# Tuning a nanobody against an MmcQ/YjbR family protein

The target is an MmcQ/YjbR family DNA-binding protein from a Chloroflexota bacterium.

Target sequence: MTDRSNGHGPSDLAAAVELAVAGLDDVERREAESAVEFARAGRVFAVVEGQSASYRLTPAVARAALGTPDTTPSQRGSDWVTFRPLTLDRFALDRAIAWLESAWRKAAT

Starting nanobody, numbered sequentially like the target: DVQLVESGGGLVQPGGSLRLSCAASESIFGGRAMAWYRQGPGEQRELVAVINKDGSPKYADSVKGRFTISRDNAKNMVYLLMSNLRPEDTAVYYCNRVFKSPWGQGTQVTVSS

Modelled complex:
Amino acid sequence: MTDRSNGHGPSDLAAAVELAVAGLDDVERREAESAVEFARAGRVFAVVEGQSASYRLTPAVARAALGTPDTTPSQRGSDWVTFRPLTLDRFALDRAIAWLESAWRKAAT
Amino acid sequence: DVQLVESGGGLVQPGGSLRLSCAASESIFGGRAMAWYRQGPGEQRELVAVINKDGSPKYADSVKGRFTISRDNAKNMVYLLMSNLRPEDTAVYYCNRVFKSPWGQGTQVTVSS
């Protein structure tokens, strides 16, 4: 009922990530109280929660991501990055989608 | 050397229909999930519909039930059939891969009485 995917306003990161996931193969979606997890072969690679998305990335990609605005290390693990853009402009949308694909590729192993 | 050309836009009354087309090069299209995006006046670009390589579609809530995305893999074409159009659907519509490539010029859709 309290589904945060109900619109595509500039600040709706969760909805954009959920829609982009439809372009990835073999994704398992798990809904929890405050978060939606996306997994490949049982390995969670991305999580959307409130106004943020978190991605499990290779060390190189994680370092690069942390050099960009609105990113922080995640308590989910050392290979996780959290992205919380104040405005979902086209550059924020591009980063959110690119990291989603990168995380999905990493989850293959 | 990227070719991605959107067409089919125009002026239409509320409640009307349009069918957008996207011609893409094989290097953009082949084996890839494709999407339509839109950007309205003074707004940010938003993802509207996605179609996976197998033809499975998904839609933004704002267009669900009114828009239909489809693809023709033999012709490297993506389509967006828009029905029951509303003034809020006024935007430049862009076709692209879901996962990054250069943008085309887009096609303007204007819904106005």
């Amino acid at each position: 009922m309290t589904d945060r995917s109900n619109g595509h306003g500039p600040s709706d990161l969760a909805a954009a990530v959920e829609l982009a996931v439809a372009g990835l193969d073999d994704v398992e979606r798990r809904e929890a109280e405050s978060a939606v997890e996306f997994a490949r072969a049982g390995r969670v690679f991305a999580v959307v929660e409130g106004q943020s998305a978190s991605y499990r990335l290779t060390p190189a990609v994680a370092r690069a991501a942390l050099g960009t605005p609105d990113t922080t290390p995640s308590q989910r693990g050392s290979d996780w990055v959290t992205f919380r853009p104040l405005t979902l402009d086209r550059f924020a949308l591009d980063r959110a989608i690119a990291w989603l694909e990168s995380a999905w590729r990493k989850a293959a192993t | 050397d990227v070719q991605l050309v959107e067409s089919g836009g125009g002026l239409v009354q509320p409640g009307g229909s349009l069918r957008l087309s996207c011609a893409a090069s094989e290097s953009i299209f082949g084996g890839r999930a494709m999407a339509w995006y839109r950007q309205g006046p003074g707004e940010q670009r938003e993802l509207v519909a996605v179609i996976n390589k197998d033809g499975s579609p998904k839609y933004a809530d704002s267009v669900k039930g009114r828009f239909t995305i489809s693809r023709d893999n033999a012709k490297n074409m993506v389509y967006l059939l828009m029905s029951n159009l509303r003034p809020e659907d006024t935007a430049v519509y862009y076709c692209n891969r879901v996962f990054k490539s250069p943008w085309g010029q887009g096609t303007q859709v204007t819904v106005s009485s």

None of these binders has been made or tested, so every structure and binding effect is a computed prediction.

## Variant 1

Is changing the binder's F to L at position 99 enhancing, neutral or detrimental for affinity?

Prediction: Strongly detrimental. In the starting design, our first template, this CDR3 ring rests against target A20, G23, L24, I97 and E101. With leucine, the binder has no reliable placement. Leucine is also hydrophobic, so the ring's size and flat shape probably matter. F99 stays.

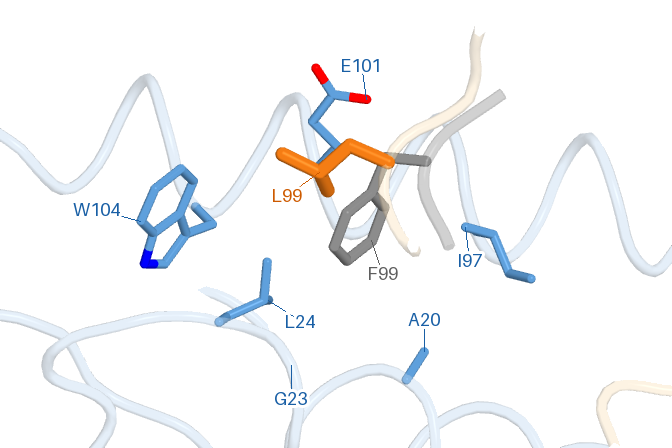
F to L at binder position 99 near target A20, G23, L24, I97 and E101, with the old side chain gray, the new one orange and target residues blue. Here and below, any dashes link polar atoms that lie close in one sampled model; a bond that most other predictions lack is treated as absent in the text.

## Variant 2

Does changing Y to F at position 59, V to E at 98 and F to Y at 99 hurt binding?

Prediction: Yes, severely, and the complex becomes uncertain. In the template, binder Y59 grazes target L19, V98 touches target A20, and F99 covers the patch around target L24 and I97. Adding a charge and a hydroxyl to largely nonpolar contacts could be costly, but the effects cannot be separated. All three changes are dropped.

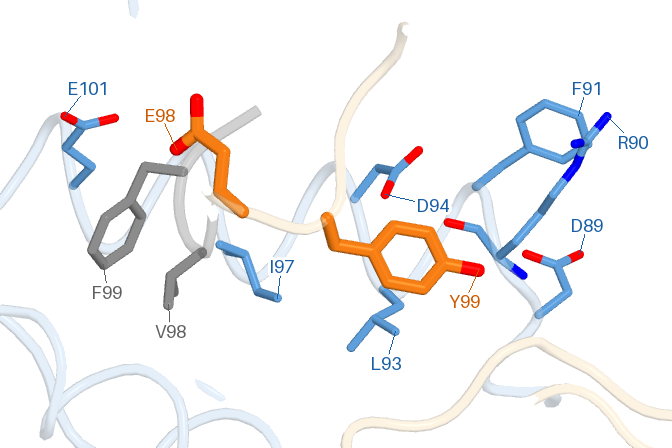
V to E at 98 and F to Y at 99, overlaid on the template's pose, with target R90, L93, D94, I97 and E101.

## Variant 3

Would changing G to S at position 30 compromise the binder's hold?

Prediction: Unlikely; the hold stays about the same. Neither residue makes a lasting target contact from this CDR1 position, consistent with a small side chain being tolerated. The template is unchanged.

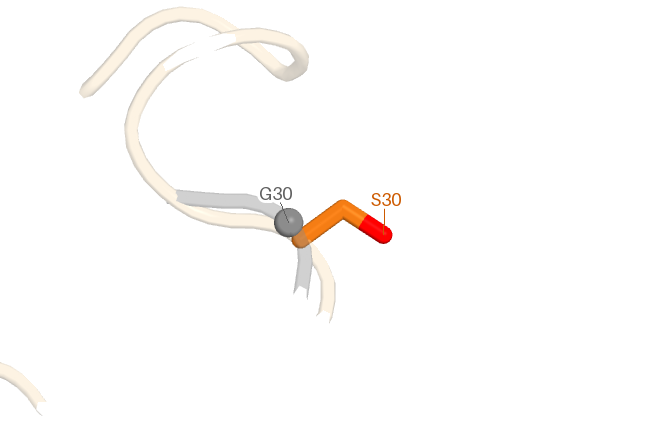
G to S at binder position 30, with no target residue close enough to draw.

## Variant 4

What happens to binding on changing G to S at position 30, K to R at 53 and Y to I at 59?

Prediction: It becomes stronger. Binder S30 remains out of contact. In CDR2, R53 preserves lysine's salt bridge to D25 in a target loop, and I59 only brushes target L19, as tyrosine does.

Arginine can offer a carboxylate paired hydrogen bonds, which might help, but the contacts reveal no clear cause. Since S30 alone is neutral, the gain probably involves position 53 or 59. This variant becomes the template.

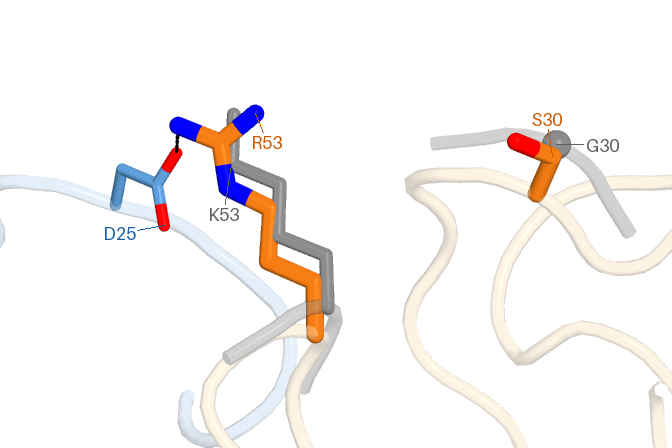
K to R at 53 and G to S at 30, with target D25.

## Variant 5

How would you classify changing S to R at position 30, R to K at 53 and K to F at 58: enhancing, neutral or detrimental?

Prediction: Strongly detrimental, with no dependable binding arrangement. The template's K58 lies along L19 and A22 on a target helix, where a rigid ring may fit less well than a flexible chain. Binder K53 already pairs with target D25 in the starting design, so it seems a less likely culprit, while the bulky R30 remains a possibility. The template stands.

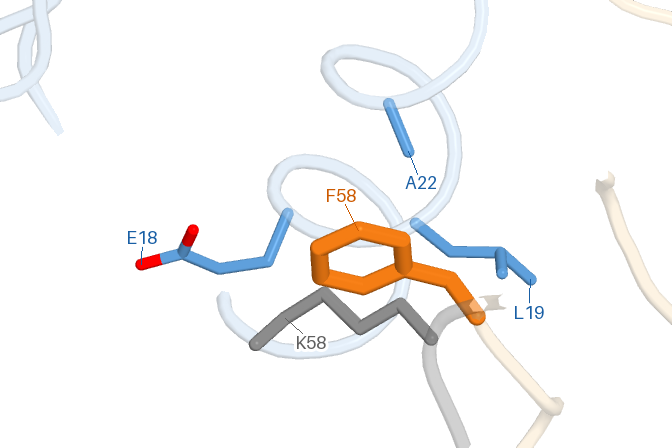
K to F at binder position 58, beside target E18, L19 and A22.

## Variant 6

Does changing V to L at position 98 hurt binding?

Prediction: No, it helps. Valine touches target A20, while the longer leucine also reaches target I97, linking two helical residues. That extra nonpolar contact plausibly outweighs two losses elsewhere: binder N52's hydrogen bond to the backbone of target A22, and binder F99's contact with target G23. L98 joins the template.

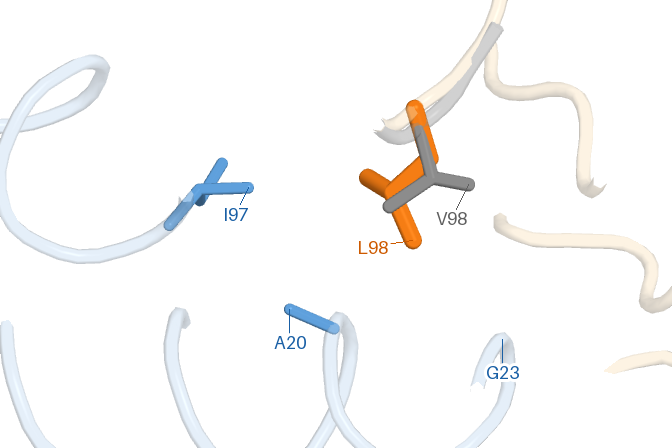
V to L at binder position 98, with target A20, G23 and I97.

## Variant 7

Is changing N to F at position 52 likely to compromise the hold?

Prediction: Yes, badly. The template's N52, in CDR2, sits against target G23 and hydrogen-bonds to target D25. With phenylalanine, the binder finds no convincing position. The ring cannot make that bond and may be too large so near the target's backbone. N52 is kept.

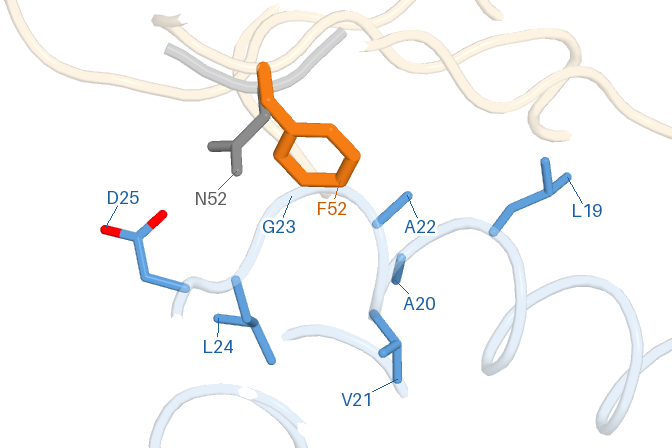
N to F at 52, overlaid on the template's pose, with target A22, G23, L24 and D25.

## Variant 8

What consequence does changing K to N at position 58 have for binding?

Prediction: It becomes much weaker. Binder K58 lies against target E18, L19 and A22, whereas asparagine keeps only L19 and A22. Binder N52 regains its bond to target A22, and binder K100 no longer sits near the like charge of target R105, yet neither compensates.

Lysine's long hydrocarbon stem and positive tip may suit this nonpolar stretch beside an acidic residue better than a short amide does. K58 stays.

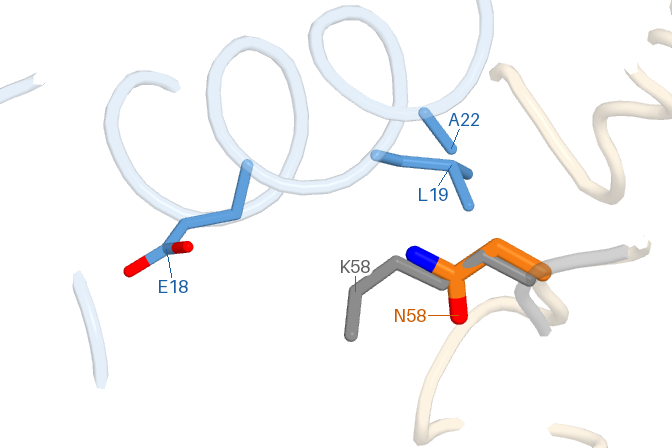
K to N at binder position 58, with target E18, L19 and A22.

## Variant 9

Is changing F to R at position 99 enhancing, neutral or detrimental?

Prediction: Strongly detrimental. The template's F99 contacts target L24, I97 and E101. Arginine retains only E101, without forming a salt bridge, and brings its charge near target R105, although binder K100 is no longer close to that residue. Losing the hydrophobic contacts is the likely cost. The change is rejected.

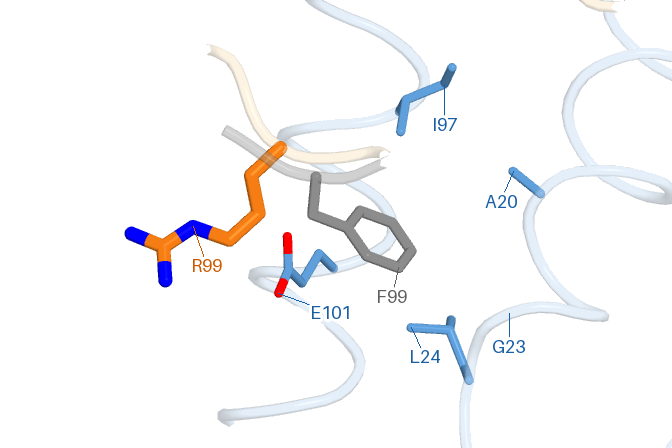
F to R at binder position 99, with target L24, I97 and E101.

## Variant 10

Does changing A to Y at position 33, R to K at 53 and I to M at 59 hurt binding?

Prediction: Yes, greatly, and the docking becomes unreliable. Binder A33, in CDR1, sits directly against target G23. Glycine lets a partner approach closely, so tyrosine may have no room. The changes at R53, which pairs with target D25, and I59, which skims target L19, look milder but could contribute. None is adopted.

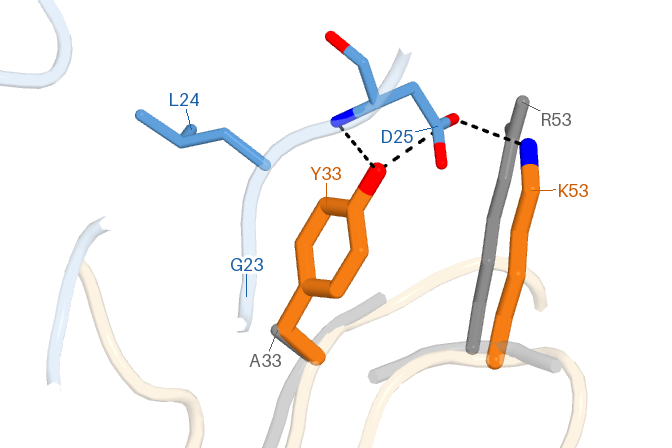
A to Y at 33 and R to K at 53, with target G23, L24 and D25.

## Variant 11

Would changing A to G at position 33 compromise the hold?

Prediction: Yes, it probably loosens. Without the methyl group, binder position 33 hardly reaches target G23, and binder N52 loses its contact there too, while regaining the bond to target A22. Binder R32 forms a salt bridge with target E101 but also approaches target R105, as binder K100 leaves it. The snug fit over G23 appears to be worth more than these new polar contacts. A33 stays.

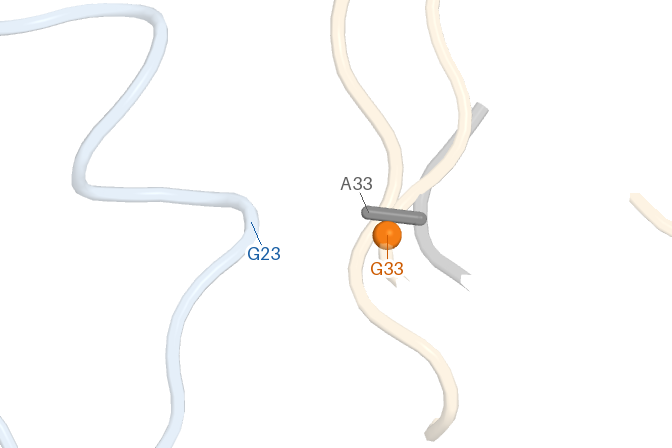
A to G at binder position 33, facing target G23.

## Variant 12

How does changing N to Y at position 52 affect binding?

Prediction: It becomes far weaker, with no trustworthy arrangement to replace binder N52's contacts with target G23 and D25. Tyrosine can hydrogen-bond, yet it fares like phenylalanine, suggesting that this site needs a compact side chain. The template keeps N52.

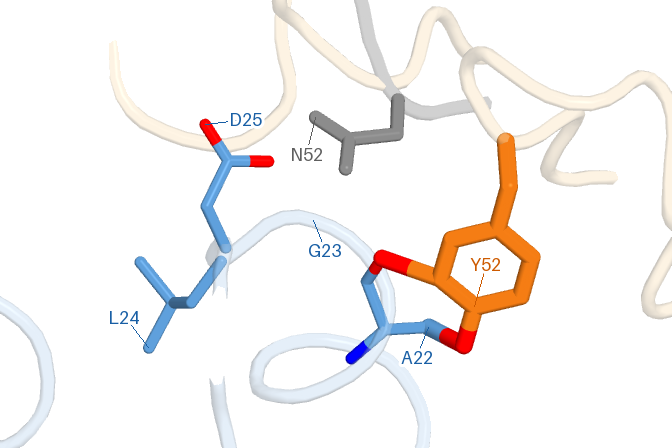
N to Y at binder position 52, with target A22, G23, L24 and D25.

## Variant 13

Would you class changing I to W at position 59 as enhancing, neutral or detrimental?

Prediction: Strongly detrimental. Both residues make only glancing contact with target L19. Elsewhere the variant looks attractive: binder K100 trades proximity to target R105 for a salt bridge with target D94, and binder N52 bonds to the backbone of target A22. These contacts do not explain the drop. I59 remains.

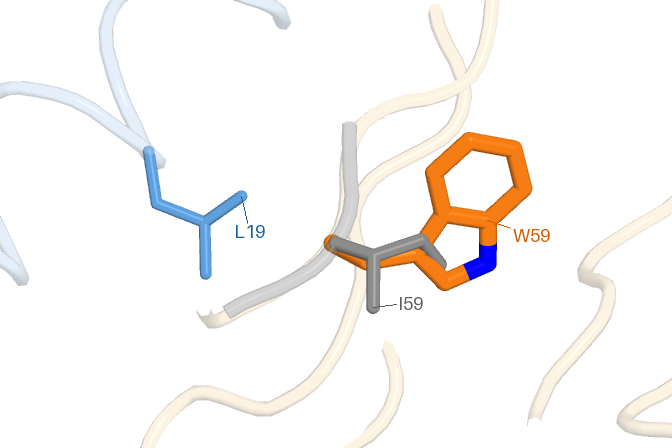
I to W at binder position 59, near target L19.

## Variant 14

Does changing A to I at position 33, L to I at 98 and F to I at 99 hurt binding?

Prediction: Yes, severely, leaving the binder's placement unresolved. The template sets A33 against target G23, L98 against target A20 and I97, and F99 against target L24, I97 and E101. Every replacement is hydrophobic, which points to shape as the problem, though no single change can be blamed. All are discarded.

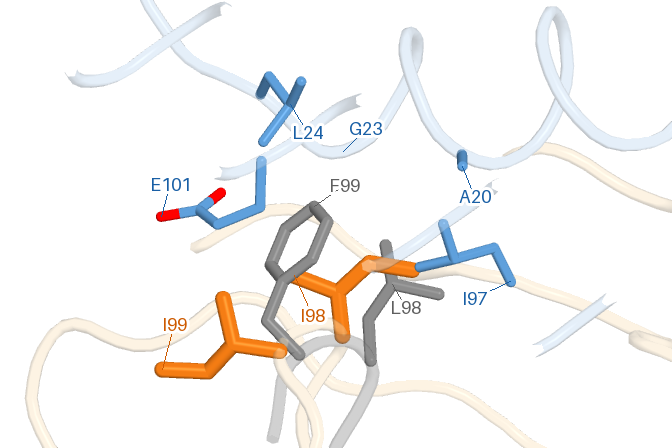
L to I at 98 and F to I at 99, with target A20, G23, L24, I97 and E101.

## Variant 15

Is changing the binder's S to G at position 101 likely to compromise its hold?

Prediction: Unlikely; the hold probably tightens. Neither residue steadily touches the target. Glycine may let CDR3 settle more comfortably, and neighboring binder K100 no longer lies near target R105. That pairing also disappears in several poorer variants, however, so the cause is uncertain. G101 enters the template.

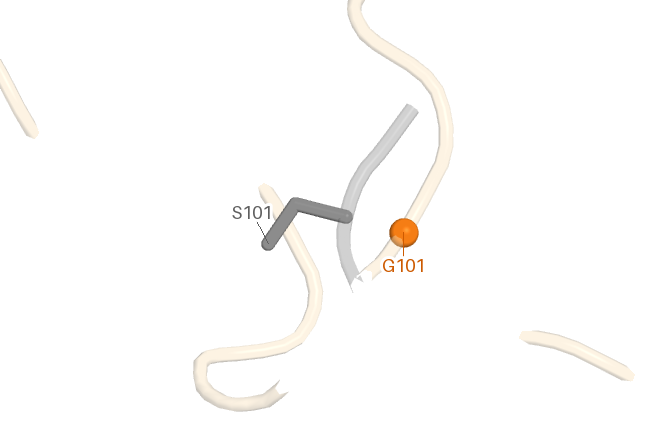
S to G at binder position 101, with no target residue near enough to show.

## Variant 16

What does changing F to V at position 99 do to binding?

Prediction: It becomes weaker. In the current template, F99 contacts target G23, L24, I97 and E101. Valine touches only E101 and seems too short to cover the nonpolar part of the patch. F99 is retained.

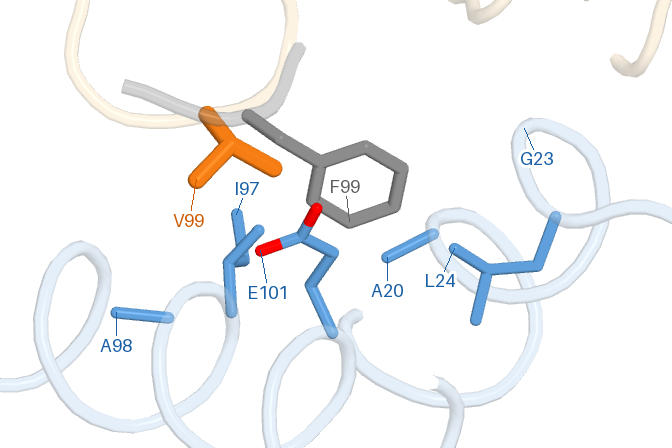
F to V at binder position 99, with target G23, L24, I97 and E101.

## Variant 17

Is changing F to Y at position 99, on its own, enhancing, neutral or detrimental?

Prediction: Strongly detrimental. The ring is preserved, yet the binder no longer settles convincingly on the target. The site formed by target G23, L24, I97 and E101 may lack space or a bonding partner for the added hydroxyl. Aromatic character alone is apparently insufficient, and F99 stays.

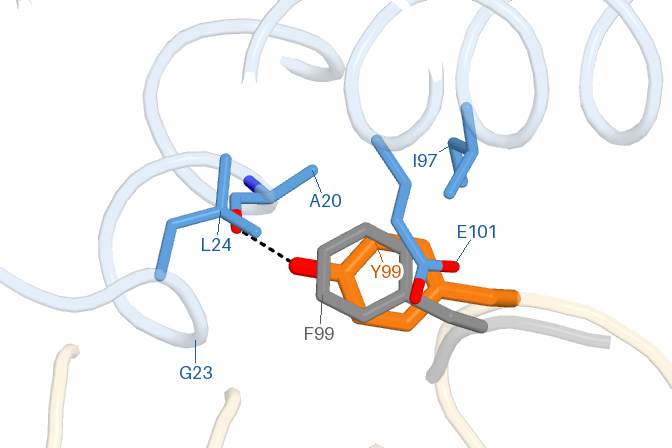
F to Y at binder position 99, with target G23, L24, I97 and E101.

## Variant 18

Does changing L to I at position 98 hurt binding?

Prediction: Yes. Isoleucine keeps target A20 but loses target I97, and the return of binder N52's bond to target A22 does not make up for it. Like valine, isoleucine branches next to the backbone, whereas leucine carries its bulk farther out. That reach is probably the advantage, and L98 remains.

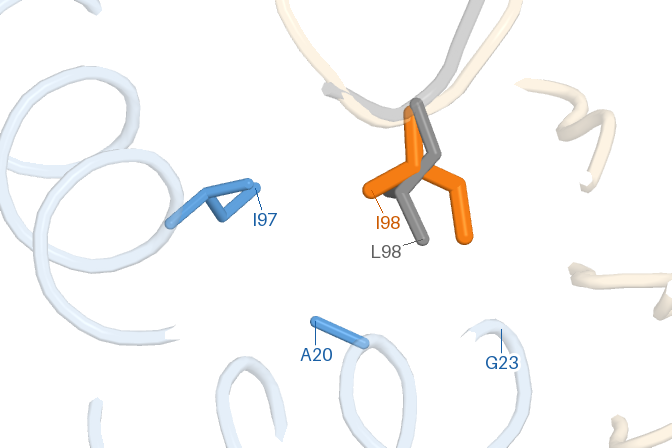
L to I at binder position 98, with target A20, G23 and I97.

## Variant 19

Would changing V to S at position 50, R to S at 53 and K to F at 58 compromise the hold?

Prediction: Yes, severely, and no credible complex emerges. In the template, V50 and K58 both rest on target L19 and A22, while R53 pairs with target D25. The serines give up nonpolar surface and a positive charge, and the ring may fit poorly, but their individual costs are unknown. The template stands.

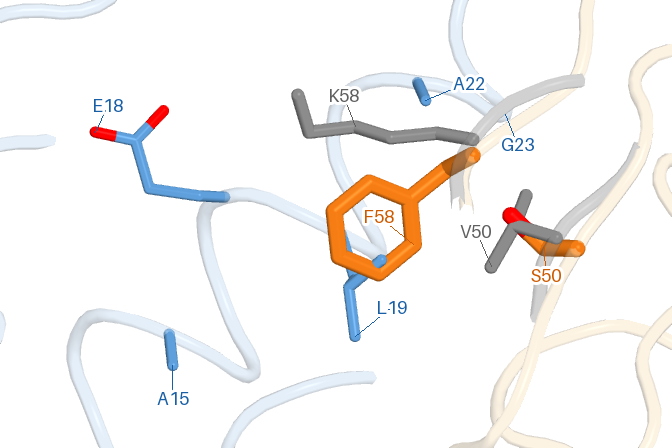
V to S at 50 and K to F at 58, overlaid on the template's pose, with target E18, L19, A22 and G23.

## What the target wants

The best design carries five changes: G to S at position 30, K to R at 53, Y to I at 59, V to L at 98 and S to G at 101. It is predicted to bind far better than the starting design, with a confidently modelled interface.

Final sequence: DVQLVESGGGLVQPGGSLRLSCAASESIFSGRAMAWYRQGPGEQRELVAVINRDGSPKIADSVKGRFTISRDNAKNMVYLLMSNLRPEDTAVYYCNRLFKGPWGQGTQVTVSS

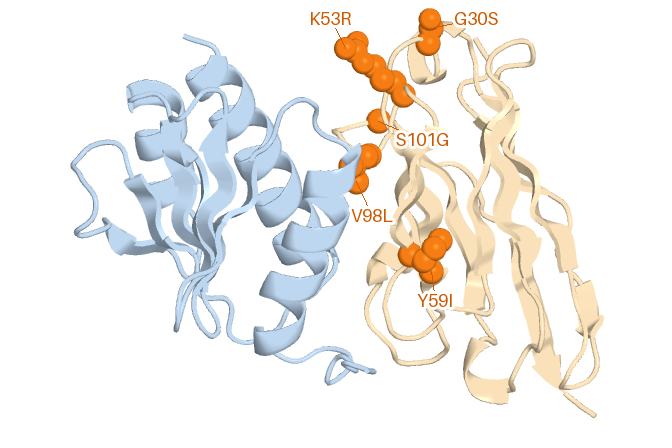
The final complex, with the target pale blue, the binder pale orange and the changed side chains as orange spheres.

The predictions favor precisely shaped hydrophobic residues in CDR3. Binder position 99 prefers phenylalanine against target G23, L24, I97 and E101, while position 98 prefers leucine, which spans target A20 and I97.

Around target G23, they favor compact binder residues: alanine at 33 and asparagine at 52, which also hydrogen-bonds to target D25. Binder R53 supplies a positive partner for D25, and V50 and the long stem of K58 cover target L19 and A22. Binder I59 and G101 belong to improved variants despite little or no direct contact.

The nanobody's framework completes the modelled interface, with Y37 on target L93, L47 on target L19, Q44 on target H8 and D89, and R45 against the like-charged target R90. No variant probes these positions.

The predictions argue against replacing binder F99, shortening K58, removing the methyl of A33, or using rings at 52, tryptophan at 59, or valine or isoleucine at 98. Added salt bridges or hydrogen bonds are no guarantee of better predicted binding, and close nonpolar fit appears to be the safer guide.